Researcher: A tryptophan sits among the aromatic side chains lining a pocket in the FKBP-type domain of Escherichia coli FkpA, a peptidyl-prolyl isomerase. That domain is the target, and the binder is a nanobody, numbered sequentially rather than by an antibody scheme.

Target: SDTVVVNYKGTLIDGKEFDNSYTRGEPLSFRLDGVIPGWTEGLKNIKKGGKIKLVIPPELAYGKAGVPGIPPNSTLVFDVELLDVK

Starting nanobody: QWQLVESGGGLVQAGGSLRLSCTASGFTSSNLDMGWYRQTAGNEREWVAAITDGGTTMYADSVKGRFTISRDNAKNTVYLQMNSLKPEDTAVYYCAASDGRNYIRPNLFKYWGQGTPVTVSS

The predicted pose of the binder on its target:
């Protein structure tokens, strides 16, 4: 499985931001098989330097339960910039 | 060892107000997303409100306009101001925190307080 380095911003469908790598000042490095399914599928075809918007239904994210920072049954919108593929 | 300690619950008349507090201590991360859930007997916990580390607030439709979540990072405390209370707001209210900031990971630990009961009488 590929390891990728990204910057990203995550919002709910109403625009409320729940996560942002840019404001932390640090890109995220991860394995493509170690993330929520919506990210794994969404990033299969992106190339280094590419940008993509992912719209991820709750079934491919955090589901009916959610987590403290993500309400139940949330669709997640990510703006993703692929910085590197290792 | 981590703790989430709720306070501020009690008995209040409909139309009244209460302010809940939740203080976090003993976590290895100082930057937690935190929120409130509530539970009535025989039912699953219902999400109520959350505030991210960055200060973004989110609310269940049933409480929008009546409840306000806020945080004081110097005290590691999150508040839930509950106004215009209704009998249907009667529940045990639980503070919760997420163990991660990277909402791309499939498995995030959820941390729970012990709960503080709120009763709203008619």
């Amino acid at each position: 499985s590929d390891t990728v380095v990204v910057n990203y911003k995550g919002t709910l469908i109403d625009g409320k931001e729940f996560d942002n790598s840019y404001t932390r000042g640090e890109p995220l490095s991860f394995r493509l098989d170690g993330v929520i399914p919506g990210w794994t599928e969404g990033l299969k075809n992106i190339k280094k330097g590419g940008k993509i918007k992912l719209v991820i239904p709750p079934e491919l994210a955090y589901g009916k339960a959610g987590v403290p920072g993500i309400p139940p049954n949330s669709t997640l919108v990510f703006d993703v910039e692929l910085l590197d593929v290792k | 060892q981590w703790q989430l300690v709720e306070s501020g619950g009690g008995l209040v008349q409909a139309g009244g107000s209460l302010r809940l507090s939740c203080t976090a201590s003993g976590f290895t991360s100082s930057n937690l997303d935190m929120g409130w859930y509530r539970q009535t007997a025989g039912n699953e916990r219902e999400w109520v409100a959350a505030i991210t580390d960055g200060g973004t607030t989110m609310y269940a439709d049933s409480v929008k306009g009546r409840f306000t979540i806020s945080r004081d990072n110097a005290k590691n405390t999150v508040y839930l101001q509950m106004n215009s209370l209704k009998p249907e707001d009667t529940a045990v209210y639980y503070c919760a925190a997420s163990d991660g900031r990277n909402y791309i990971r499939p498995n995030l630990f959820k941390y729970w307080g012990q709960g503080t009961p709120v009763t709203v009488s008619s």

How do they meet?

Modeller: Every structure and binding effect here is a computational judgment from a prediction of the interface, not a measurement. The nanobody's CDR3 loop puts I104 against that tryptophan, target W39, while CDR2 and framework W47 lie near target P71.

Researcher: What does M to Y at position 58, in CDR2, do?

Modeller: It is predicted to diminish binding sharply. The methionine rests on target L12 and P71, whereas the tyrosine candidate has no reliable placement. A rigid ring may fit poorly in this arrangement, and the start remains the current lead.

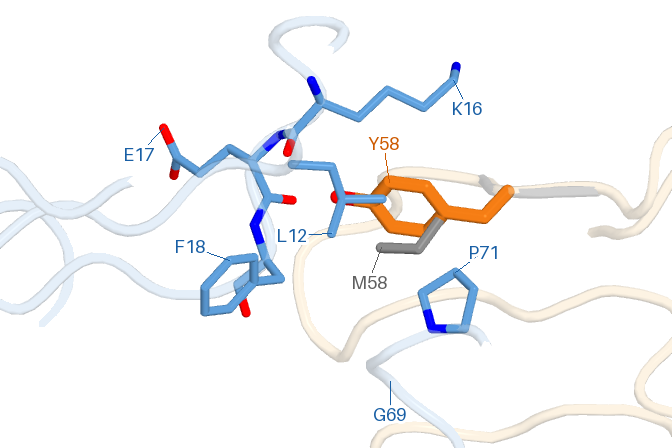
M to Y at position 58, overlaid on the earlier pose, with the old side chain gray, the new orange, and target residues including L12 and P71 blue. These views use one predicted model apiece and draw its polar contacts as dashes; a bond that most other predictions lack is treated as absent in the text.

Researcher: And N to F at position 102, in CDR3?

Modeller: This candidate is more likely to bind, by the model, and becomes the current lead. Asparagine hydrogen-bonds to target Y8 and R24 and touches L28. Phenylalanine gives up those bonds and lies against R24 and L28, suggesting that covering their nonpolar parts is worth more. Binder Y103 also stops packing against target Y62.

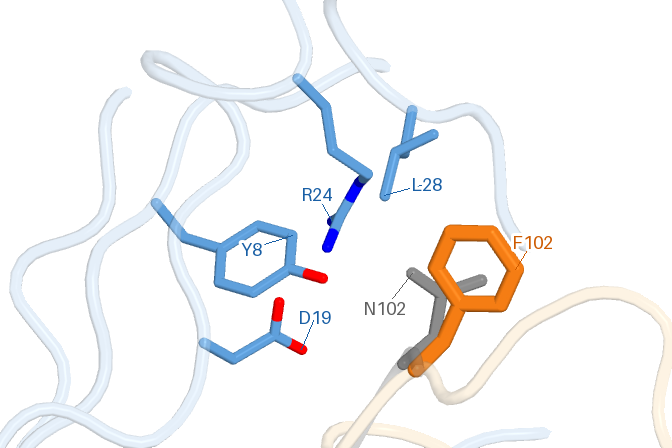
N to F at position 102, with target Y8, D19, R24 and L28.

Researcher: What about R to L at position 101 with R to G at position 105?

Modeller: The pair is predicted to diminish binding greatly. Binder R101 only grazes target D19 and R24, and binder R105 bonds through its backbone to target Y62. The edited nanobody cannot be placed with confidence. Glycine may loosen the loop, but neither edit is isolated.

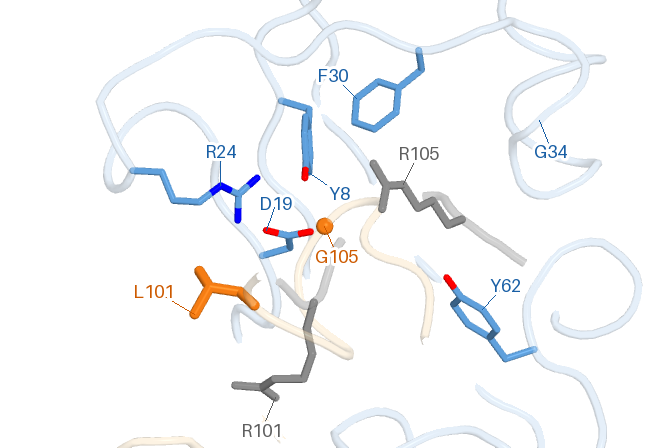
R to L at position 101 and R to G at position 105, overlaid on the earlier pose near target R24 and Y62.

Researcher: F to N at position 102, plus R to Y at position 105?

Modeller: That is far less likely to bind, by the model, and no dependable complex emerges. It removes the ring covering target R24 and L28, which plausibly hurts, though the tyrosine's share is unknown.

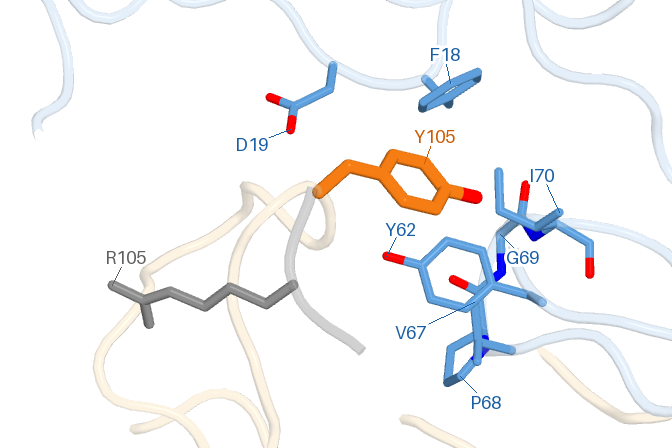
R to Y at position 105, overlaid on the earlier pose near target Y62 and V67.

Researcher: How about Y to F at position 103 and I to W at position 104?

Modeller: Together they are predicted to diminish binding severely. Binder Y103 nestles among target F18, D19, V67, P68 and I70 and hydrogen-bonds to the P68 backbone. Binder I104 fills the pocket formed by target Y8, F30, V35, W39 and F78. This candidate has no settled placement, perhaps because tryptophan overfills the pocket, though either edit could contribute.

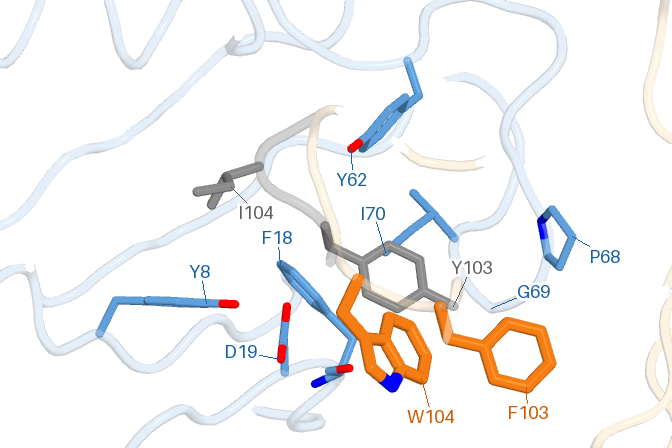
Y to F at position 103 and I to W at position 104, overlaid on the earlier pose near target Y8, F18 and Y62.

Researcher: L to Y at position 108, further along CDR3?

Modeller: By the model, it is much less likely to bind. Leucine makes a nonpolar contact with target V67, and with tyrosine the docking becomes uncertain. That spot may not accommodate a larger ring with a polar tip.

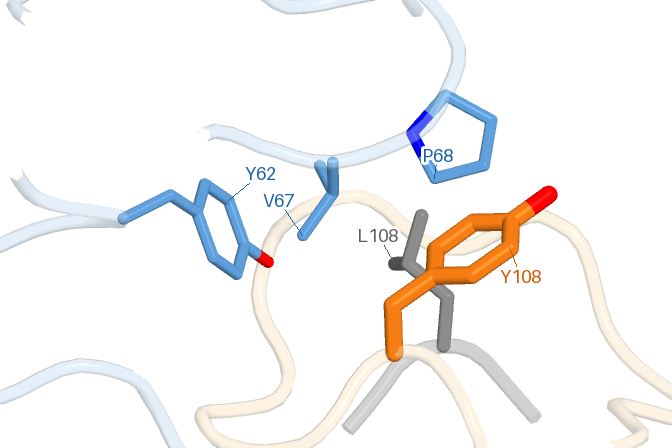
L to Y at position 108, with target Y62, V67 and P68.

Researcher: And A to Y at position 50, in CDR2?

Modeller: It is predicted to diminish binding. Both side chains touch target P68, so the contacts do not explain the loss.

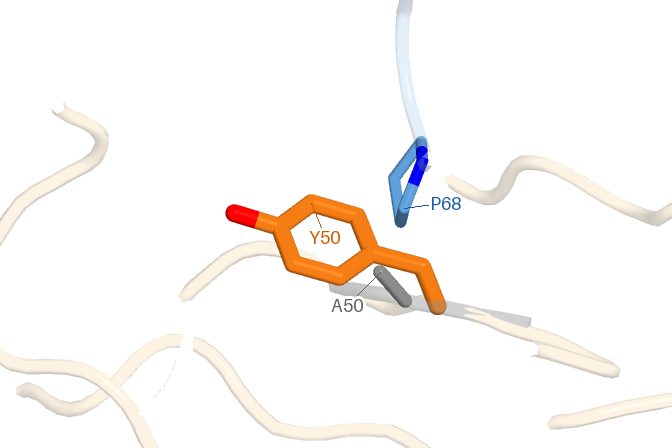
A to Y at position 50, with target P68.

Researcher: What happens with Y to R at position 103 and I to R at position 104?

Modeller: The candidate is far less likely to bind, by the model, and docks differently. Binder R103 merely brushes target D19. Binder R104 forms a salt bridge with D19, but sits near the like charge of target R24 and loses isoleucine's backbone bond to target I36. The salt bridge apparently cannot repay the lost packing.

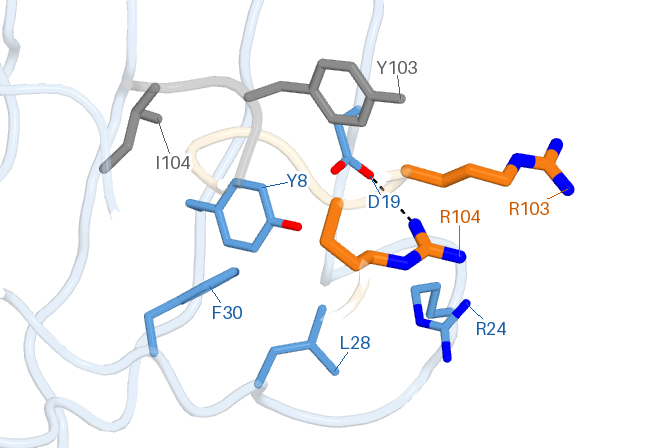
Y to R at position 103 and I to R at position 104, with the old binder overlaid on the new pose near target D19, R24 and F30.

Researcher: What does M to Y at position 58 do in the current lead, which carries F102?

Modeller: Here it is predicted to boost binding, and it is kept. The methionine now rests on target P68 rather than L12 and P71. Tyrosine covers both P68 and G69, and binder W47 gains a hydrogen bond to the backbone of target A65. Aromatic rings pack well against proline, so the changed neighbours probably explain why the same edit fares differently.

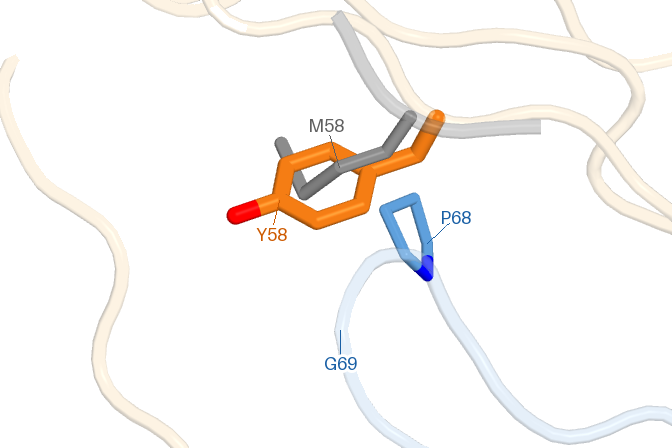
M to Y at position 58, with target P68 and G69.

Researcher: Then Y to W at position 58?

Modeller: It is about as likely to bind, by the model, so tyrosine stays. Tryptophan covers the same target residues, suggesting either ring serves. Binder W47 loses its bond to target A65, while binder R101 gains a backbone bond to target R24.

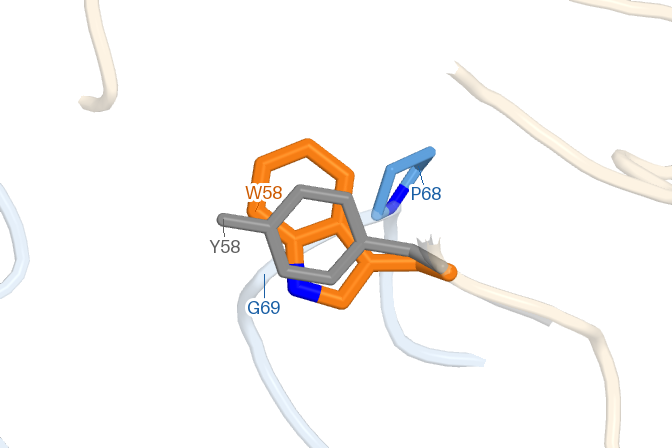
Y to W at position 58, with target P68 and G69.

Researcher: R to M at position 101, together with I to V at position 104?

Modeller: These edits are predicted to boost binding, and both join the current lead. Where arginine only skims target R24, methionine makes a backbone hydrogen bond to it. Valine keeps the pocket contacts with target Y8, F30 and W39 and the bond to I36, trading L28 and F78 for V35. Binder F102 and R105 both gain contact with target F30. Removing a positive charge near R24 may help, as may a smaller pocket residue, but the credit cannot be divided.

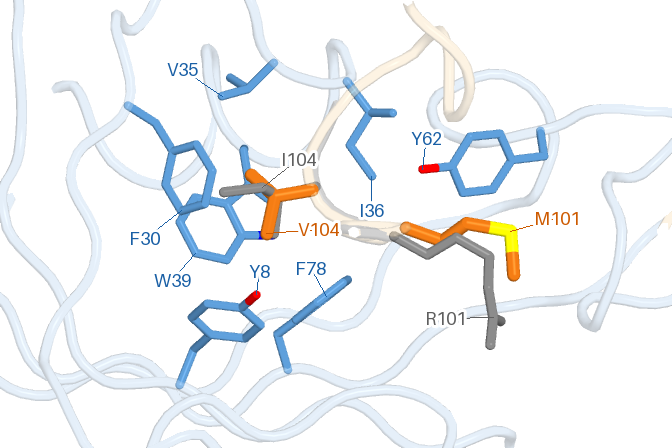
R to M at position 101 and I to V at position 104, with target Y8, F30, V35 and W39.

Researcher: What about F to N at position 102 alone?

Modeller: It is predicted to diminish binding steeply. Without the ring spanning target R24, L28 and F30, no trustworthy complex appears, which supports the value of nonpolar coverage there.

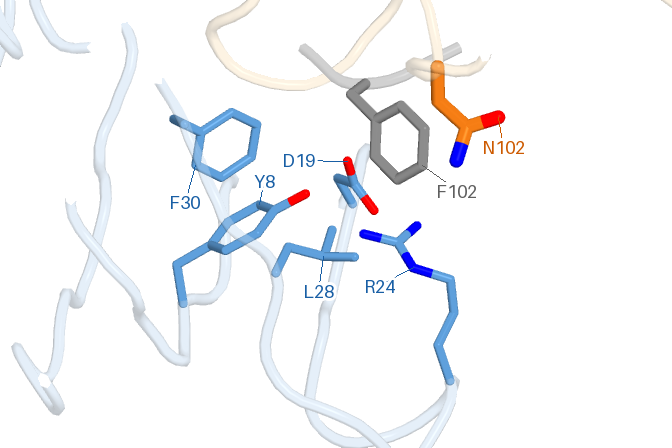
F to N at position 102, with target R24, L28 and F30.

Researcher: Y to F at position 103, with R to L at position 105?

Modeller: This one is less likely to bind, by the model. Both positions keep their packing and their own backbone bonds, but the bond to target P68 disappears along with the tyrosine hydroxyl. Binder Y58 loses target G69, while binder L108 gains target Y62 and P68. The missing hydroxyl is a plausible cause, though the edit at 105 may also matter.

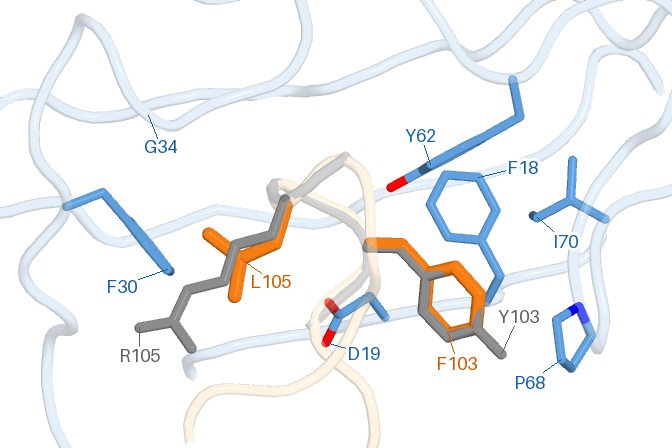
Y to F at position 103 and R to L at position 105, with target F30, Y62 and P68.

Researcher: And Y to F at position 103 with L to Y at position 108?

Modeller: By the model, that is much less likely to bind, with no convincing placement. It removes the hydroxyl near target P68 and replaces the leucine on target V67. Tyrosine at 108 is damaging alone in an earlier candidate, so it may account for much of this.

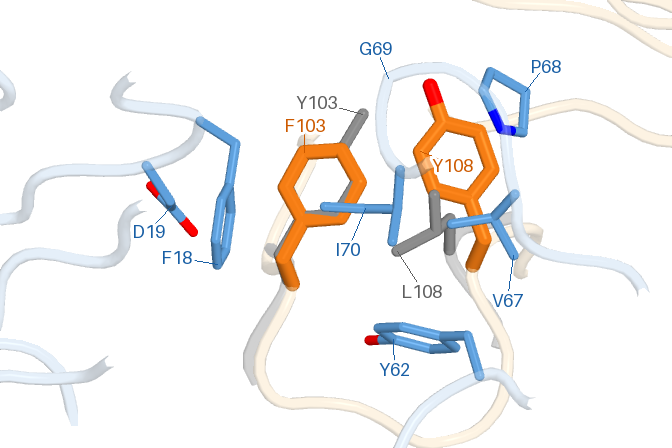
Y to F at position 103 and L to Y at position 108, with target Y62, V67 and P68.

Researcher: How does V to T at position 104 fare?

Modeller: It is predicted to diminish binding drastically, leaving the docking unresolved. Threonine is shaped like valine but swaps a methyl for a hydroxyl, which is probably costly to bury among target Y8, F30, V35 and W39.

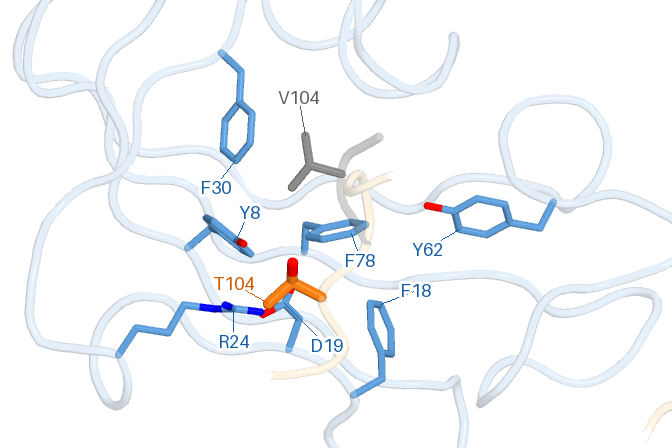
V to T at position 104, overlaid on the earlier pose near target Y8, F30 and F78.

Researcher: S to D at position 30, in CDR1?

Modeller: Predicted binding is essentially unchanged. Neither residue makes lasting contact with the target, and the edit is not kept.

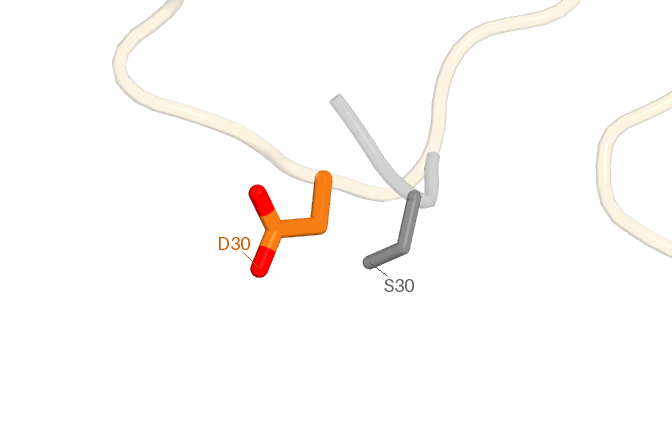
S to D at position 30, with no target residue close enough to draw.

Researcher: What about Y to R at position 103 by itself?

Modeller: That makes the nanobody far less likely to bind, by the model, and its placement becomes unreliable. A flexible, charged chain seems a poor substitute for the ring lying among target F18, V67 and I70.

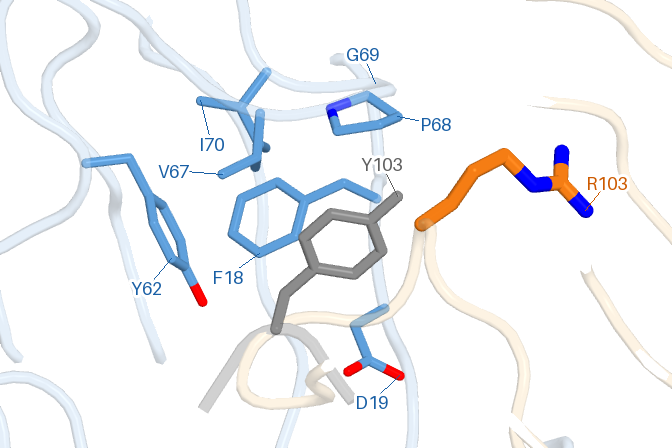
Y to R at position 103, overlaid on the earlier pose near target F18, V67 and I70.

Researcher: And Y to S at position 58?

Modeller: The edit is predicted to diminish binding strongly. Tyrosine covers target P68 and G69, whereas serine hardly reaches P68. A hydroxyl without the ring appears insufficient.

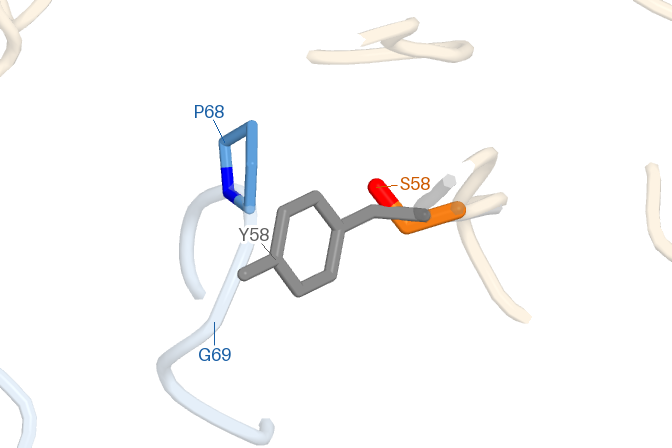
Y to S at position 58, with target P68 and G69.

Researcher: Y to A at position 58, with V to P at position 104?

Modeller: This candidate is much less likely to bind, by the model, and has no clear bound arrangement. Alanine removes the ring over target P68. Proline constrains the backbone and lacks an amide hydrogen, just where valine bonds to target I36. Either could be responsible.

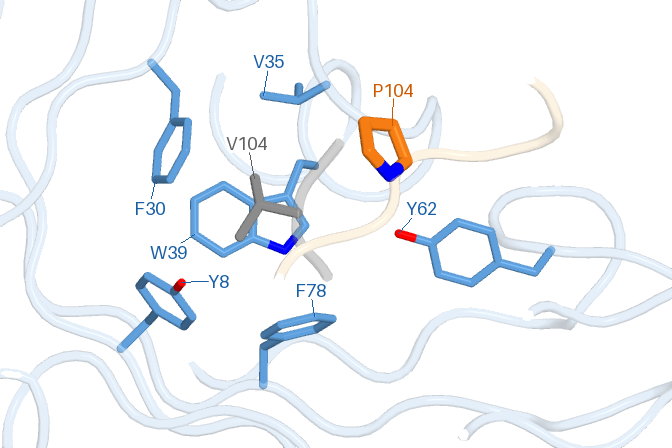
V to P at position 104, overlaid on the earlier pose near target F30, V35 and W39.

Researcher: Which design ranks best overall?

Modeller: The one carrying Y58, M101, F102 and V104. By the model, it is far more likely to bind than the start, and its interface is predicted with confidence.

Its sequence: QWQLVESGGGLVQAGGSLRLSCTASGFTSSNLDMGWYRQTAGNEREWVAAITDGGTTYYADSVKGRFTISRDNAKNTVYLQMNSLKPEDTAVYYCAASDGMFYVRPNLFKYWGQGTPVTVSS

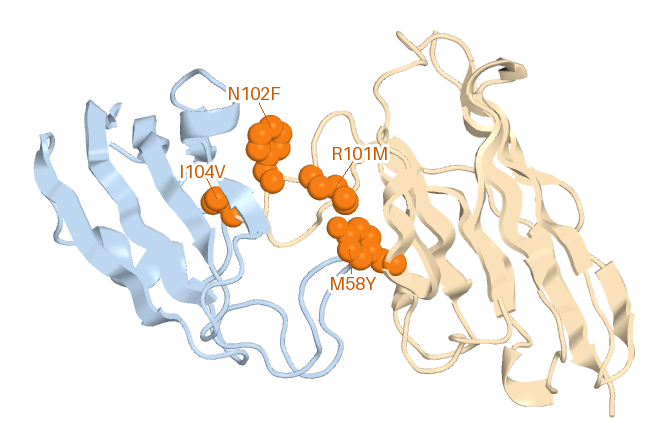
The whole final complex, with the target pale blue, the binder pale orange and side chains that differ from the start as orange spheres.

Researcher: So what does this target want from a binder?

Modeller: The predictions favor an interface carried by CDR3 positions 102 to 104. That means phenylalanine at 102 across target R24, L28 and F30, tyrosine at 103 bonding to the backbone of target P68, and a compact nonpolar residue at 104 against target W39. The loop's backbone adds hydrogen bonds to target D19, R24, I36 and Y62. Methionine at 101 is supported only alongside valine at 104, and arginine stays at 105, though its replacements are never isolated.

Around that core, with binder F102 present, they favor tyrosine or tryptophan at 58 over target P68 and G69, alanine at 50, and leucine at 108 on target V67. They disfavor polar or charged residues at 104, and probably very bulky ones, as well as arginine at 103, asparagine at 102, a small side chain at 58, and tyrosine at 50 or 108.